Editing a Minibinder Against a Pyridoxamine 5'-Phosphate Oxidase Family Protein

The surface covered by the binder combines a nonpolar patch with a rim rich in positive charge. Strands supply valine, proline, methionine and serine; nearby helices and loops add lysines, arginines and exposed tyrosines, with a few acidic residues among them. The target is a pyridoxamine 5'-phosphate oxidase family protein from Oscillospiraceae, and the sequence shown may be only one of its domains. The binder is a minibinder of 66 residues. Every structure and every binding outcome described here was computed, not measured.

Target sequence: MDKDFSEKLGKLWNELGTHAVMTLSTCSDGIVSARPMSVVVINGRFYCQTDISYKKCNQIKDNPNSALCFKNYSVEGTAELLGRPTEYDFFIKAMKKHFRPAYLRYSSLDTECVIEITPKLIYCWKYELAKPYMEYWDLKNNRYRKEQK
Starting binder sequence: SYDLMDLVLAYLAHGNDGDPDDQMRQLRSIMAEVKSSTGFKDPDEKARVLELLAQLMAEVDARMQE

Structure prediction before any mutation:
């Protein structure tokens, strides 16, 4: 079980890659907002940066439940506001490598913060021999499931 | 040389929820940076990026007039 889940999870991280522009969804008081973010994927978590005064940050402070979507993948999890990007060497190195214009323009601003998204569930649509199927990674319970549609 | 479109994409993928004044200040700053750029290979790219920035600024300006 745990060894098989670790193998499936390793393949997931390889498929997701190290960075992408992803849609981040945030919510509070029954209101959902979404926008594209430059996201880096590091050690099973998703990171981006934004201005601490923006709507998404106020929503996260109120309700940490968040989602990411890109290509055929959906991520459900929780977001946490961290400190300034310059306080996190691992984040700055990734931004400098993968999103250099964003690094140069935003990462050193006094009002910029890091958003850390910890996934609870990741799922995707795929096809196998022209048949659709779903894959689910339940990160809370360390379970992988494949469902033929 | 560097990809001038990436400056605009960085703005768009920053999730700029700020008010229109903040958005206009950022776009004006990016416009100035693009205009002063000398490291690009394709002069048509510079023109295309400036055109896109002008369109984005016009959209923000319309919201400021409300």

In the starting design, the first helix of the binder lay over the nonpolar patch. Its Ala10 packed on the target's Pro101 and Ala102, and its Ala13 sat against the target's Val21, Met37 and Ser38. The loop that followed faced the target's Tyr54, Lys55 and Lys56, and the second helix ran past the target's Arg105 and Tyr106. Each variant below was made from the working design, meaning the best design up to that point.

The first variant carried tyrosine 11 to arginine and isoleucine 30 to alanine. Tyr11, in the first helix, made only slight contact with the target's Tyr106, while Ile30, in the second, packed against the target's Arg105. Per the model, this pair of edits probably impaired recognition of the target severely, so the working design stayed as it was. The variant's placement could not be predicted with confidence, so its new contacts cannot be read. Alanine probably offered Arg105 less surface than isoleucine had.

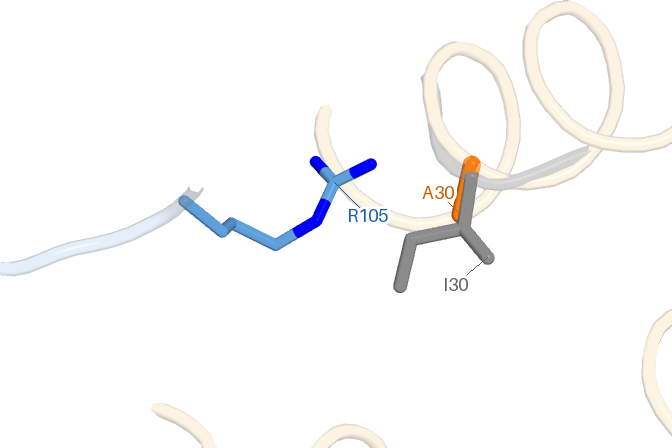
Isoleucine 30 to alanine, laid onto the earlier design's pose, with the old side chain gray, the new one orange and the target's Arg105 blue. In every panel, a dashed line is a polar contact in that particular model; the discussion ignores those that don't recur across predictions.

The next variant combined alanine 13 to isoleucine, asparagine 16 to glutamine and aspartate 17 to glutamate. Besides its packing, Ala13 shared a backbone-to-backbone hydrogen bond with the target's Ser38. In the loop, Asn16 packed on the target's Tyr54; Asp17 packed on Tyr54 and Lys55, formed a salt bridge with Lys56 and hydrogen-bonded to that lysine's backbone. Binding to the target was assessed for this variant, and it was predicted to bind far less strongly than the working design, which was kept. No dependable pose emerged. Isoleucine is much larger than alanine, which may have disturbed the close fit at position 13, but the edits were not separated.

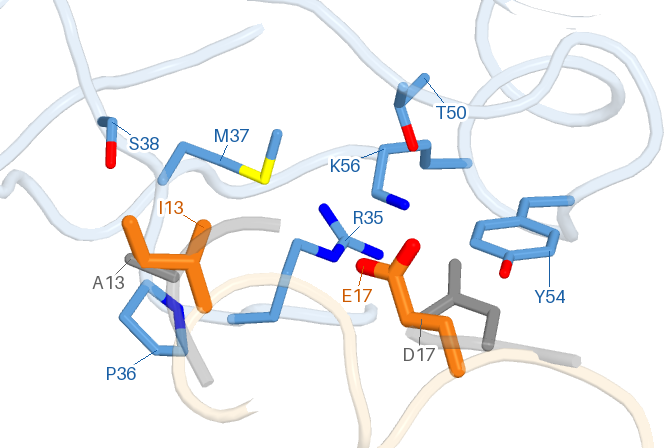
Aspartate 17 to glutamate and alanine 13 to isoleucine, laid onto the earlier design's pose, near the target's Arg35, Pro36, Met37, Ser38, Thr50, Tyr54 and Lys56.

Another variant held leucine 12 to phenylalanine, glycine 15 to lysine and aspartate 17 to serine. Leu12 only grazed the target's Pro36, Gly15 gave a backbone hydrogen bond to the target's Lys56, and Asp17 formed the salt bridge with that same lysine. The binder with these edits was a far weaker predicted hit than the working design, and none was carried forward. Its contacts were too uncertain to describe. Serine carries no charge, so the salt bridge to Lys56 could not have survived.

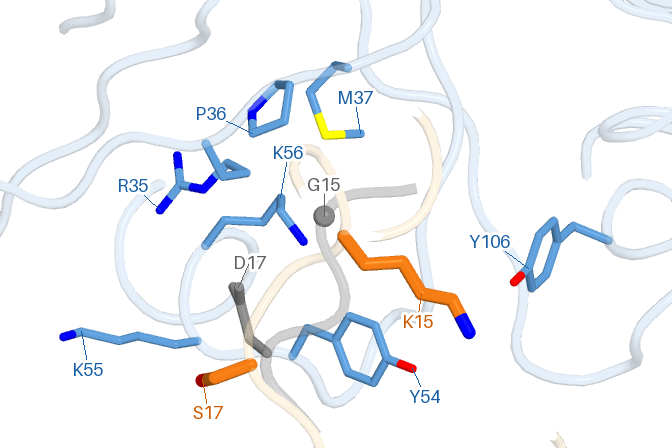
Aspartate 17 to serine and glycine 15 to lysine, laid onto the earlier design's pose, near the target's Arg35, Pro36, Met37, Tyr54, Lys55, Lys56 and Tyr106.

Leucine 12 to tyrosine was then paired with alanine 13 to aspartate. These neighbors lie in the first helix, Leu12 at the edge of the target's Pro36 and Ala13 against Val21, Met37 and Ser38. Leucine 12 to tyrosine with alanine 13 to aspartate: a much worse binder, by prediction, and the working design was unchanged. The model could not settle how the variant would sit. Aspartate probably suited position 13 poorly because it is larger than alanine and brings a charge to nonpolar Val21 and Met37.

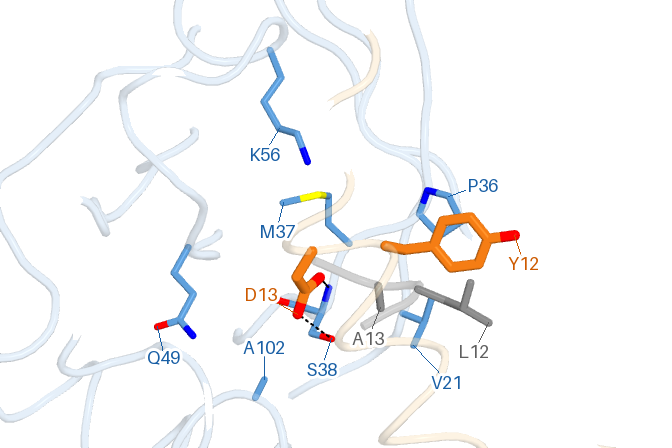
Alanine 13 to aspartate and leucine 12 to tyrosine, near the target's Val21, Pro36, Met37, Ser38, Gln49, Lys56 and Ala102.

The following variant contained leucine 12 to isoleucine, isoleucine 30 to glutamate and glutamate 33 to tyrosine. Leu12 had its slight contact with the target's Pro36; on the second helix, Ile30 packed on the target's Arg105 and Glu33 formed a salt bridge with it. Per the model, the edits together probably impaired recognition of the target by a wide margin, and they were dropped. The predicted placement was unreliable. Tyrosine has no charge with which to replace the salt bridge from Glu33, a plausible part of the loss.

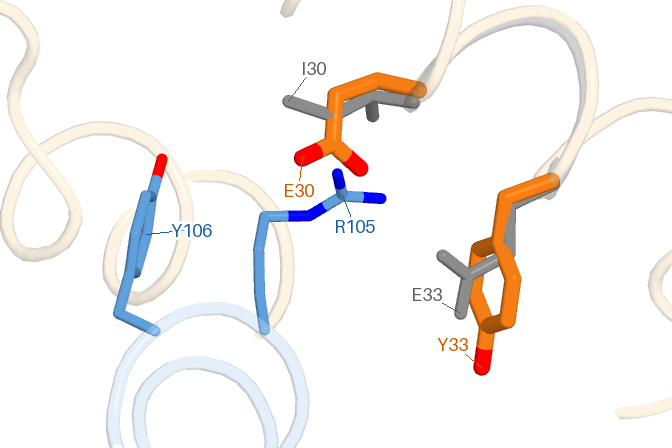
Isoleucine 30 to glutamate and glutamate 33 to tyrosine, laid onto the earlier design's pose, near the target's Arg105 and Tyr106.

Next came glycine 15 to serine, aspartate 17 to glutamate and proline 43 to glutamate. Gly15 and Asp17 each engaged the target's Lys56, the first through its backbone and the second through its side chain. Pro43, in the third helix, had no lasting contact with the target. When binding to the target was assessed, this variant was predicted to bind far less strongly than the working design, which remained in place. Its new contacts could not be trusted. Glutamate keeps the negative charge of aspartate, so loss of charge at position 17 does not explain the result.

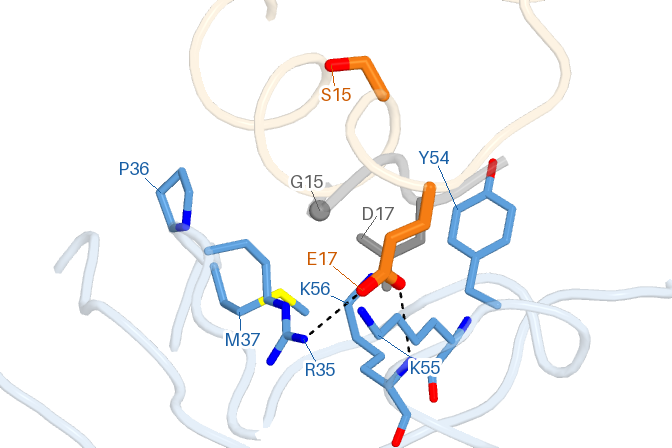
Aspartate 17 to glutamate and glycine 15 to serine, near the target's Arg35, Pro36, Met37, Tyr54, Lys55 and Lys56.

Leucine 12 to tyrosine returned, this time with alanine 13 to valine. The old residues had the roles already described: Leu12 brushing the target's Pro36, and Ala13 packed on Val21, Met37 and Ser38 while bonded to the backbone of Ser38. The binder with tyrosine 12 and valine 13 was a far weaker predicted hit than the working design, and it was set aside. Again the pose was too doubtful to interpret. Valine is nonpolar like alanine, so its extra size is the likelier difficulty at position 13, although tyrosine 12 may have contributed.

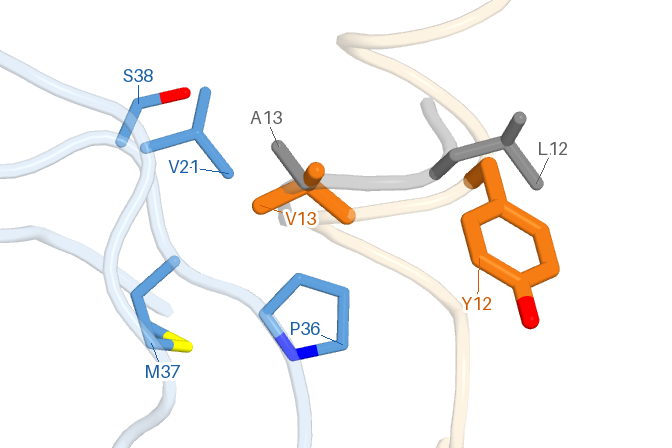
Alanine 13 to valine and leucine 12 to tyrosine, near the target's Val21, Pro36, Met37 and Ser38.

The same two positions were edited again, with leucine 12 to glutamate and alanine 13 to methionine. The first replaced a greasy side chain near the target's Pro36 with a charged one; the second put a long, flexible side chain where Ala13 had met Val21, Met37 and Ser38. Leucine 12 to glutamate with alanine 13 to methionine: a much worse binder, as modelled, leaving the working design unaltered. No firm contacts could be assigned. Methionine's bulk is a reasonable suspect, but its effect was not isolated from that of glutamate 12.

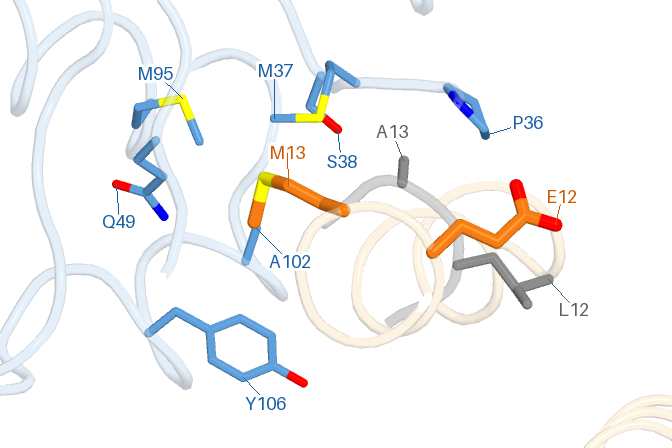
Alanine 13 to methionine and leucine 12 to glutamate, near the target's Pro36, Met37, Ser38, Gln49, Met95, Ala102 and Tyr106.

A further variant joined aspartate 17 to phenylalanine with glutamate 33 to arginine. Asp17 had paired with the target's Lys56 from the loop, and Glu33 with the target's Arg105 from the second helix. Per the model, these edits probably impaired recognition of the target greatly, and they were not kept. The variant had no trustworthy pose. The edits took away negative charges facing a lysine and an arginine, which would be expected to cost binding.

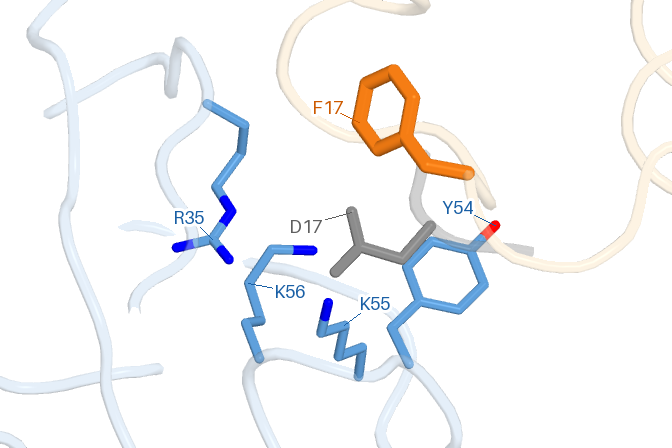
Aspartate 17 to phenylalanine, laid onto the earlier design's pose, near the target's Arg35, Tyr54, Lys55 and Lys56.

Two edits in the second helix followed: aspartate 22 to proline and glutamate 33 to glutamine. Asp22 hydrogen-bonded to the target's Tyr54, and Glu33 held its salt bridge with the target's Arg105. Binding to the target was assessed here too, and the variant was predicted to bind much less strongly than the working design, which went forward unchanged. Its contacts remained unresolved. Proline's side chain has no polar group to replace the bond to Tyr54, and glutamine has no charge for Arg105.

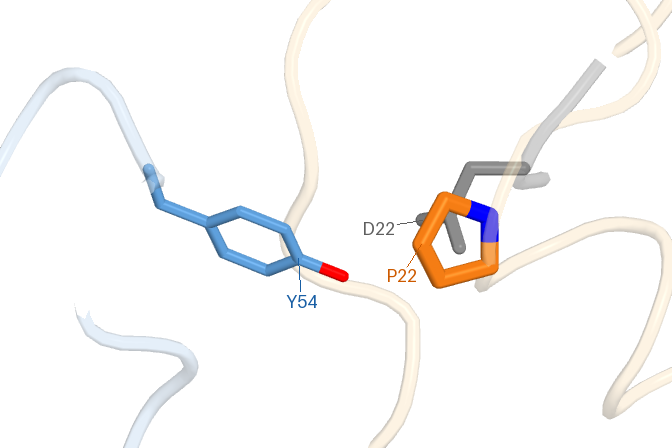
Aspartate 22 to proline, laid onto the earlier design's pose, near the target's Tyr54.

The next set was leucine 7 to isoleucine, histidine 14 to phenylalanine and aspartate 17 to serine. Leu7 lightly touched the target's Pro101. His14, near the end of the first helix, was far more engaged: its backbone hydrogen-bonded to the target's Thr50, and it packed on Thr50, Tyr54, Tyr106 and Glu112, with a further hydrogen bond to Glu112. Asp17 made the salt bridge to Lys56. The binder with this set was a far weaker predicted hit than the working design, and the set was discarded. Its geometry was not predicted with confidence. Phenylalanine is aromatic, as histidine is, but its side chain cannot hydrogen-bond to Glu112.

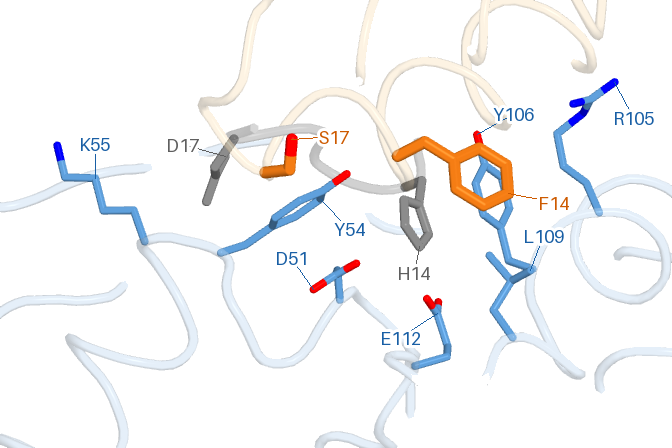
Histidine 14 to phenylalanine and aspartate 17 to serine, laid onto the earlier design's pose, near the target's Asp51, Tyr54, Lys55, Arg105, Tyr106, Leu109 and Glu112.

Leucine 7 to phenylalanine, glycine 18 to serine and glutamine 26 to arginine made up another variant. Leu7 and Gly18 had only marginal contacts, with the target's Pro101 and Tyr54 respectively. Gln26, in the second helix, hydrogen-bonded to the target's Tyr54 and Tyr106 and packed on Tyr106. Leucine 7 to phenylalanine, glycine 18 to serine and glutamine 26 to arginine: a much worse binder in the prediction, so the working design stood. The new arrangement was left undefined. Arginine replaced a neutral polar group with a charged one beside the tyrosines, which may have suited them less well.

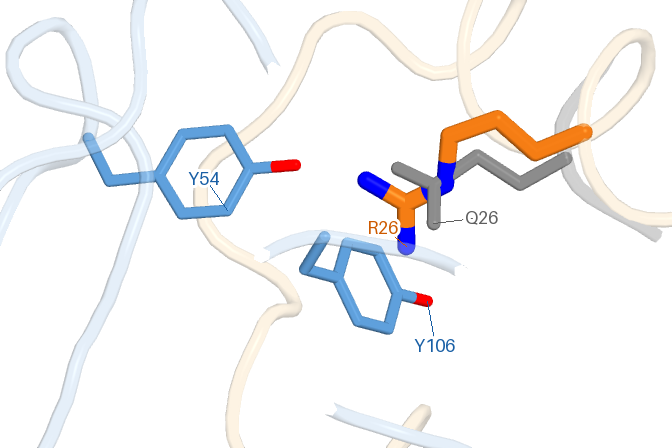
Glutamine 26 to arginine, laid onto the earlier design's pose, near the target's Tyr54 and Tyr106.

Alanine 13 to isoleucine was tried again, now with asparagine 16 to tyrosine. Ala13 occupied its place against the target's Val21, Met37 and Ser38, and Asn16 packed on the target's Tyr54. Per the model, the pair probably impaired recognition of the target heavily, and neither edit was adopted. The pose was again too uncertain for contacts to be listed. Each new side chain is bulkier than the old one, which could have upset the fit, but the share of each is unknown.

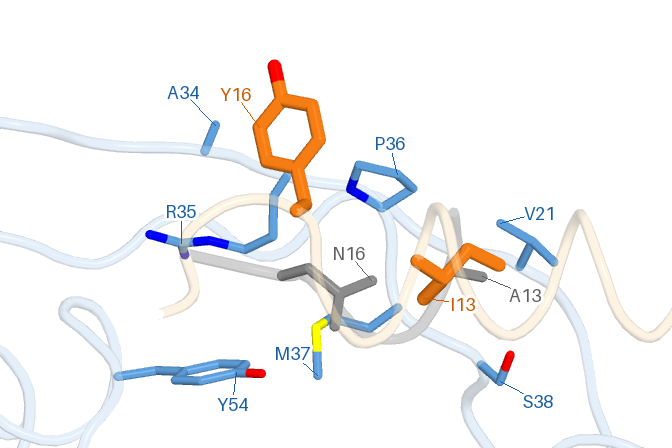
Alanine 13 to isoleucine and asparagine 16 to tyrosine, near the target's Val21, Ala34, Arg35, Pro36, Met37, Ser38 and Tyr54.

The variant after that held aspartate 17 to glutamate, aspartate 22 to glutamate and glutamate 51 to alanine. Asp17 served the target's Lys56, Asp22 hydrogen-bonded to the target's Tyr54, and Glu51, in the third helix, had no steady contact with the target. On assessment of binding to the target, the variant was predicted to bind more strongly than the working design, and all of its edits were carried forward. Glu17 now formed salt bridges with the target's Arg35 and Lys56, packed on Tyr54 and Lys56, and hydrogen-bonded to the backbones of Lys55 and Lys56. Glu22 kept its bond to Tyr54 and packed on it, though close to the like charge of the target's Asp51. Ala51 touched nothing steadily, and Gln26 lost its bond to Tyr54. Glutamate's longer side chain may have helped position 17 reach Arg35, but the gain belongs to the set.

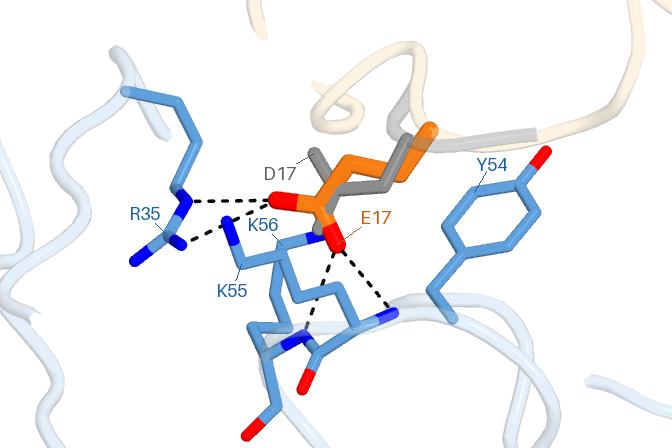
Aspartate 17 to glutamate, near the target's Arg35, Tyr54, Lys55 and Lys56.

Asparagine 16 to glutamine and glutamate 66 to glutamine were then added to the new working design. In that design neither Asn16, in the loop, nor Glu66, at the end of the chain, had a steady contact with the target. The binder with glutamine 16 and glutamine 66 was a stronger predicted hit than the working design, and it took over that role with both edits in place. Gln16 now hydrogen-bonded to the target's Tyr54 and Tyr106, while Gln66 remained clear of the target. The longer side chain of glutamine probably allowed the new bonds, although the edits were not tested apart.

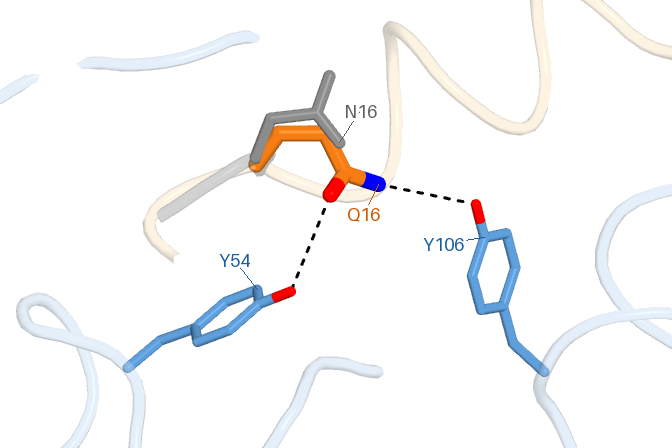
Asparagine 16 to glutamine, near the target's Tyr54 and Tyr106.

From this design, a variant was built with aspartate 6 to glutamate, alanine 13 to isoleucine and glutamine 26 to aspartate. Asp6 barely met the target's Pro101, Ala13 kept its packing and its backbone bond to Ser38, and Gln26 hydrogen-bonded to the target's Tyr106. Aspartate 6 to glutamate, alanine 13 to isoleucine and glutamine 26 to aspartate: a much worse binder, by prediction, and none was retained. The binder shifted on the target. Ile13 packed on Val21, Pro36 and Met37 but lost the bond to Ser38; the backbone bonds from His14 to Thr50 and from Gly15 to Lys56 disappeared, as did His14's packing on Thr50. Glu6 and Asp26 kept the contacts of the residues they replaced. The bulk of isoleucine may have pushed the first helix out of register.

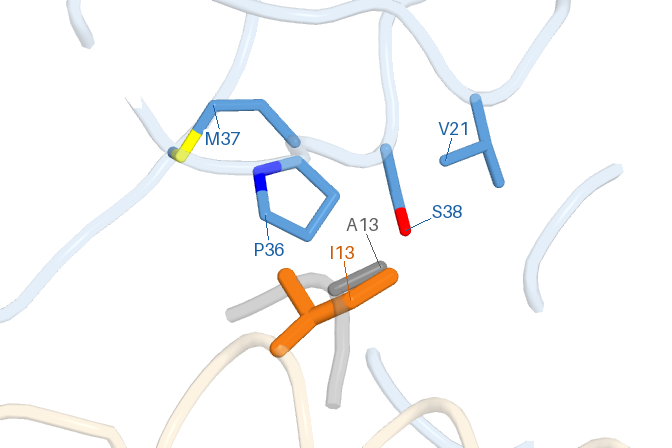
Alanine 13 to isoleucine, near the target's Val21, Pro36, Met37 and Ser38.

Alanine 13 to isoleucine and glutamine 26 to aspartate were also combined without the edit at position 6. Ala13 and Gln26 began with the same contacts as before, to the nonpolar patch and Ser38 and to Tyr106. Per the model, the pair probably impaired recognition of the target strongly, and the working design was retained. Ile13 packed on Val21 and Met37 without the bond to Ser38, and the backbone bonds from His14 and Gly15 were lost again, along with His14's packing on Thr50. Asp26 gained a salt bridge with the target's Arg105 and packed on Tyr106 while keeping its hydrogen bond there, and Gln16 packed on Arg35. These gains evidently did not offset the losses in the model.

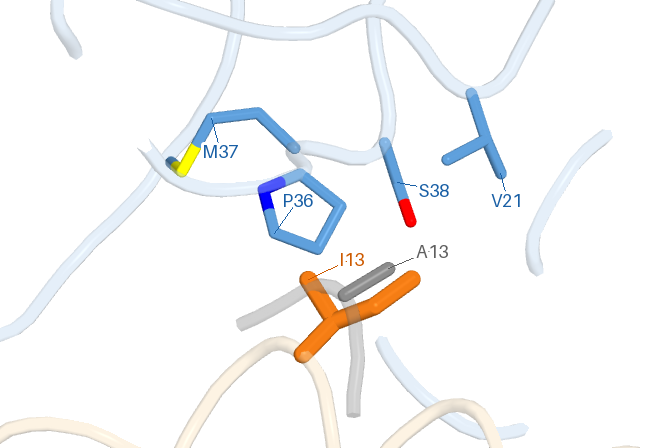
Alanine 13 to isoleucine, near the target's Val21, Pro36, Met37 and Ser38.

Glutamine 26 to aspartate was next joined with glycine 18 to alanine, leaving Ala13 in place. Gly18, in the loop, had little contact with the target's Tyr54, and Gln26 hydrogen-bonded to Tyr106. Binding to the target was assessed once more, and the variant was predicted to bind far less strongly than the working design, so neither edit was kept. Ala18 packed on Tyr54, and Asp26 again gained the salt bridge with Arg105 and packing on Tyr106. Yet Ala13 lost its contact with Val21 and its backbone bond to Ser38, and His14 lost its backbone bond to Thr50. The contacts do not show why edits at positions 18 and 26 should have disturbed the first helix.

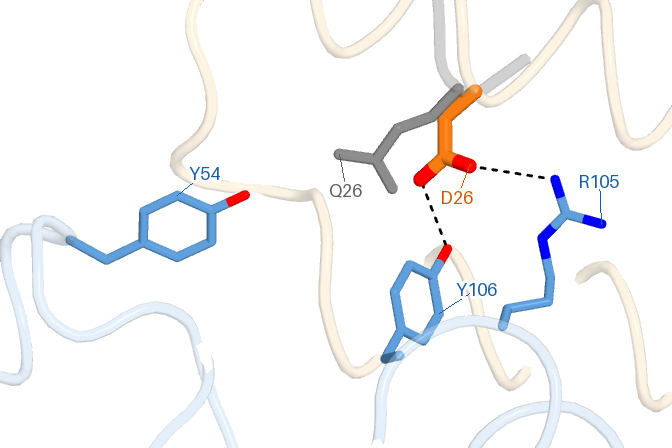
Glutamine 26 to aspartate, near the target's Tyr54, Arg105 and Tyr106.

The best design overall was therefore the one with glutamine 16, glutamate 17, glutamate 22, alanine 51 and glutamine 66, which was predicted to bind better than the starting design.

Final binder sequence: SYDLMDLVLAYLAHGQEGDPDEQMRQLRSIMAEVKSSTGFKDPDEKARVLALLAQLMAEVDARMQQ

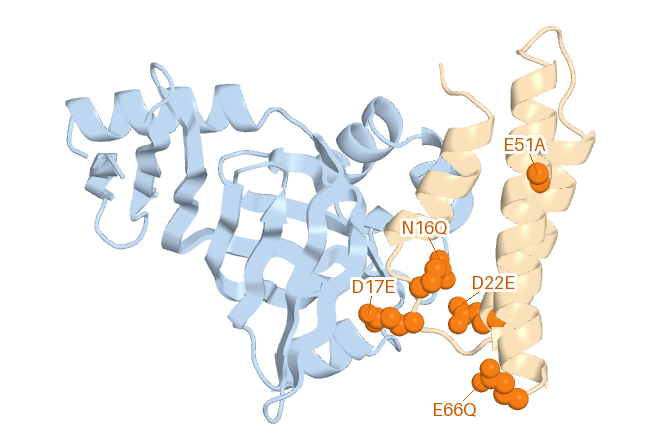
The whole final complex, with the target pale blue, the binder pale orange and the side chains that differ from the start shown as orange spheres.

What this target wants, as far as the predictions favor anything, is a small, close-fitting first helix flanked by acidic side chains. Position 13 of the binder carries the nonpolar contact, and alanine was favored there: isoleucine, valine, methionine and aspartate all appeared only in variants that fell far behind, though always with other edits. The backbone bonds from positions 13, 14 and 15 to the target's Ser38, Thr50 and Lys56 seem worth protecting, and His14 adds a bond to Glu112.

The target's Arg35, Lys56 and Arg105 call for negative charge. Glutamate suited position 17 in the best designs, although it also appeared in weaker combinations; serine and phenylalanine there did not prosper. Glutamate 33 should stay acidic, since every variant that replaced it lost ground. Ile30 is best left as a nonpolar partner for Arg105. For the target's Tyr54 and Tyr106, neutral glutamine was favored at positions 16 and 26, and glutamate was accepted at position 22 despite the nearby Asp51.

The predictions advise against bulk or charge at position 13, against losing the acids at 17 and 33, and against a charged side chain at 26, even one that gains a salt bridge. Changes at positions 7, 12, 15 and 18 also went badly, but always in company, so their individual effects remain open.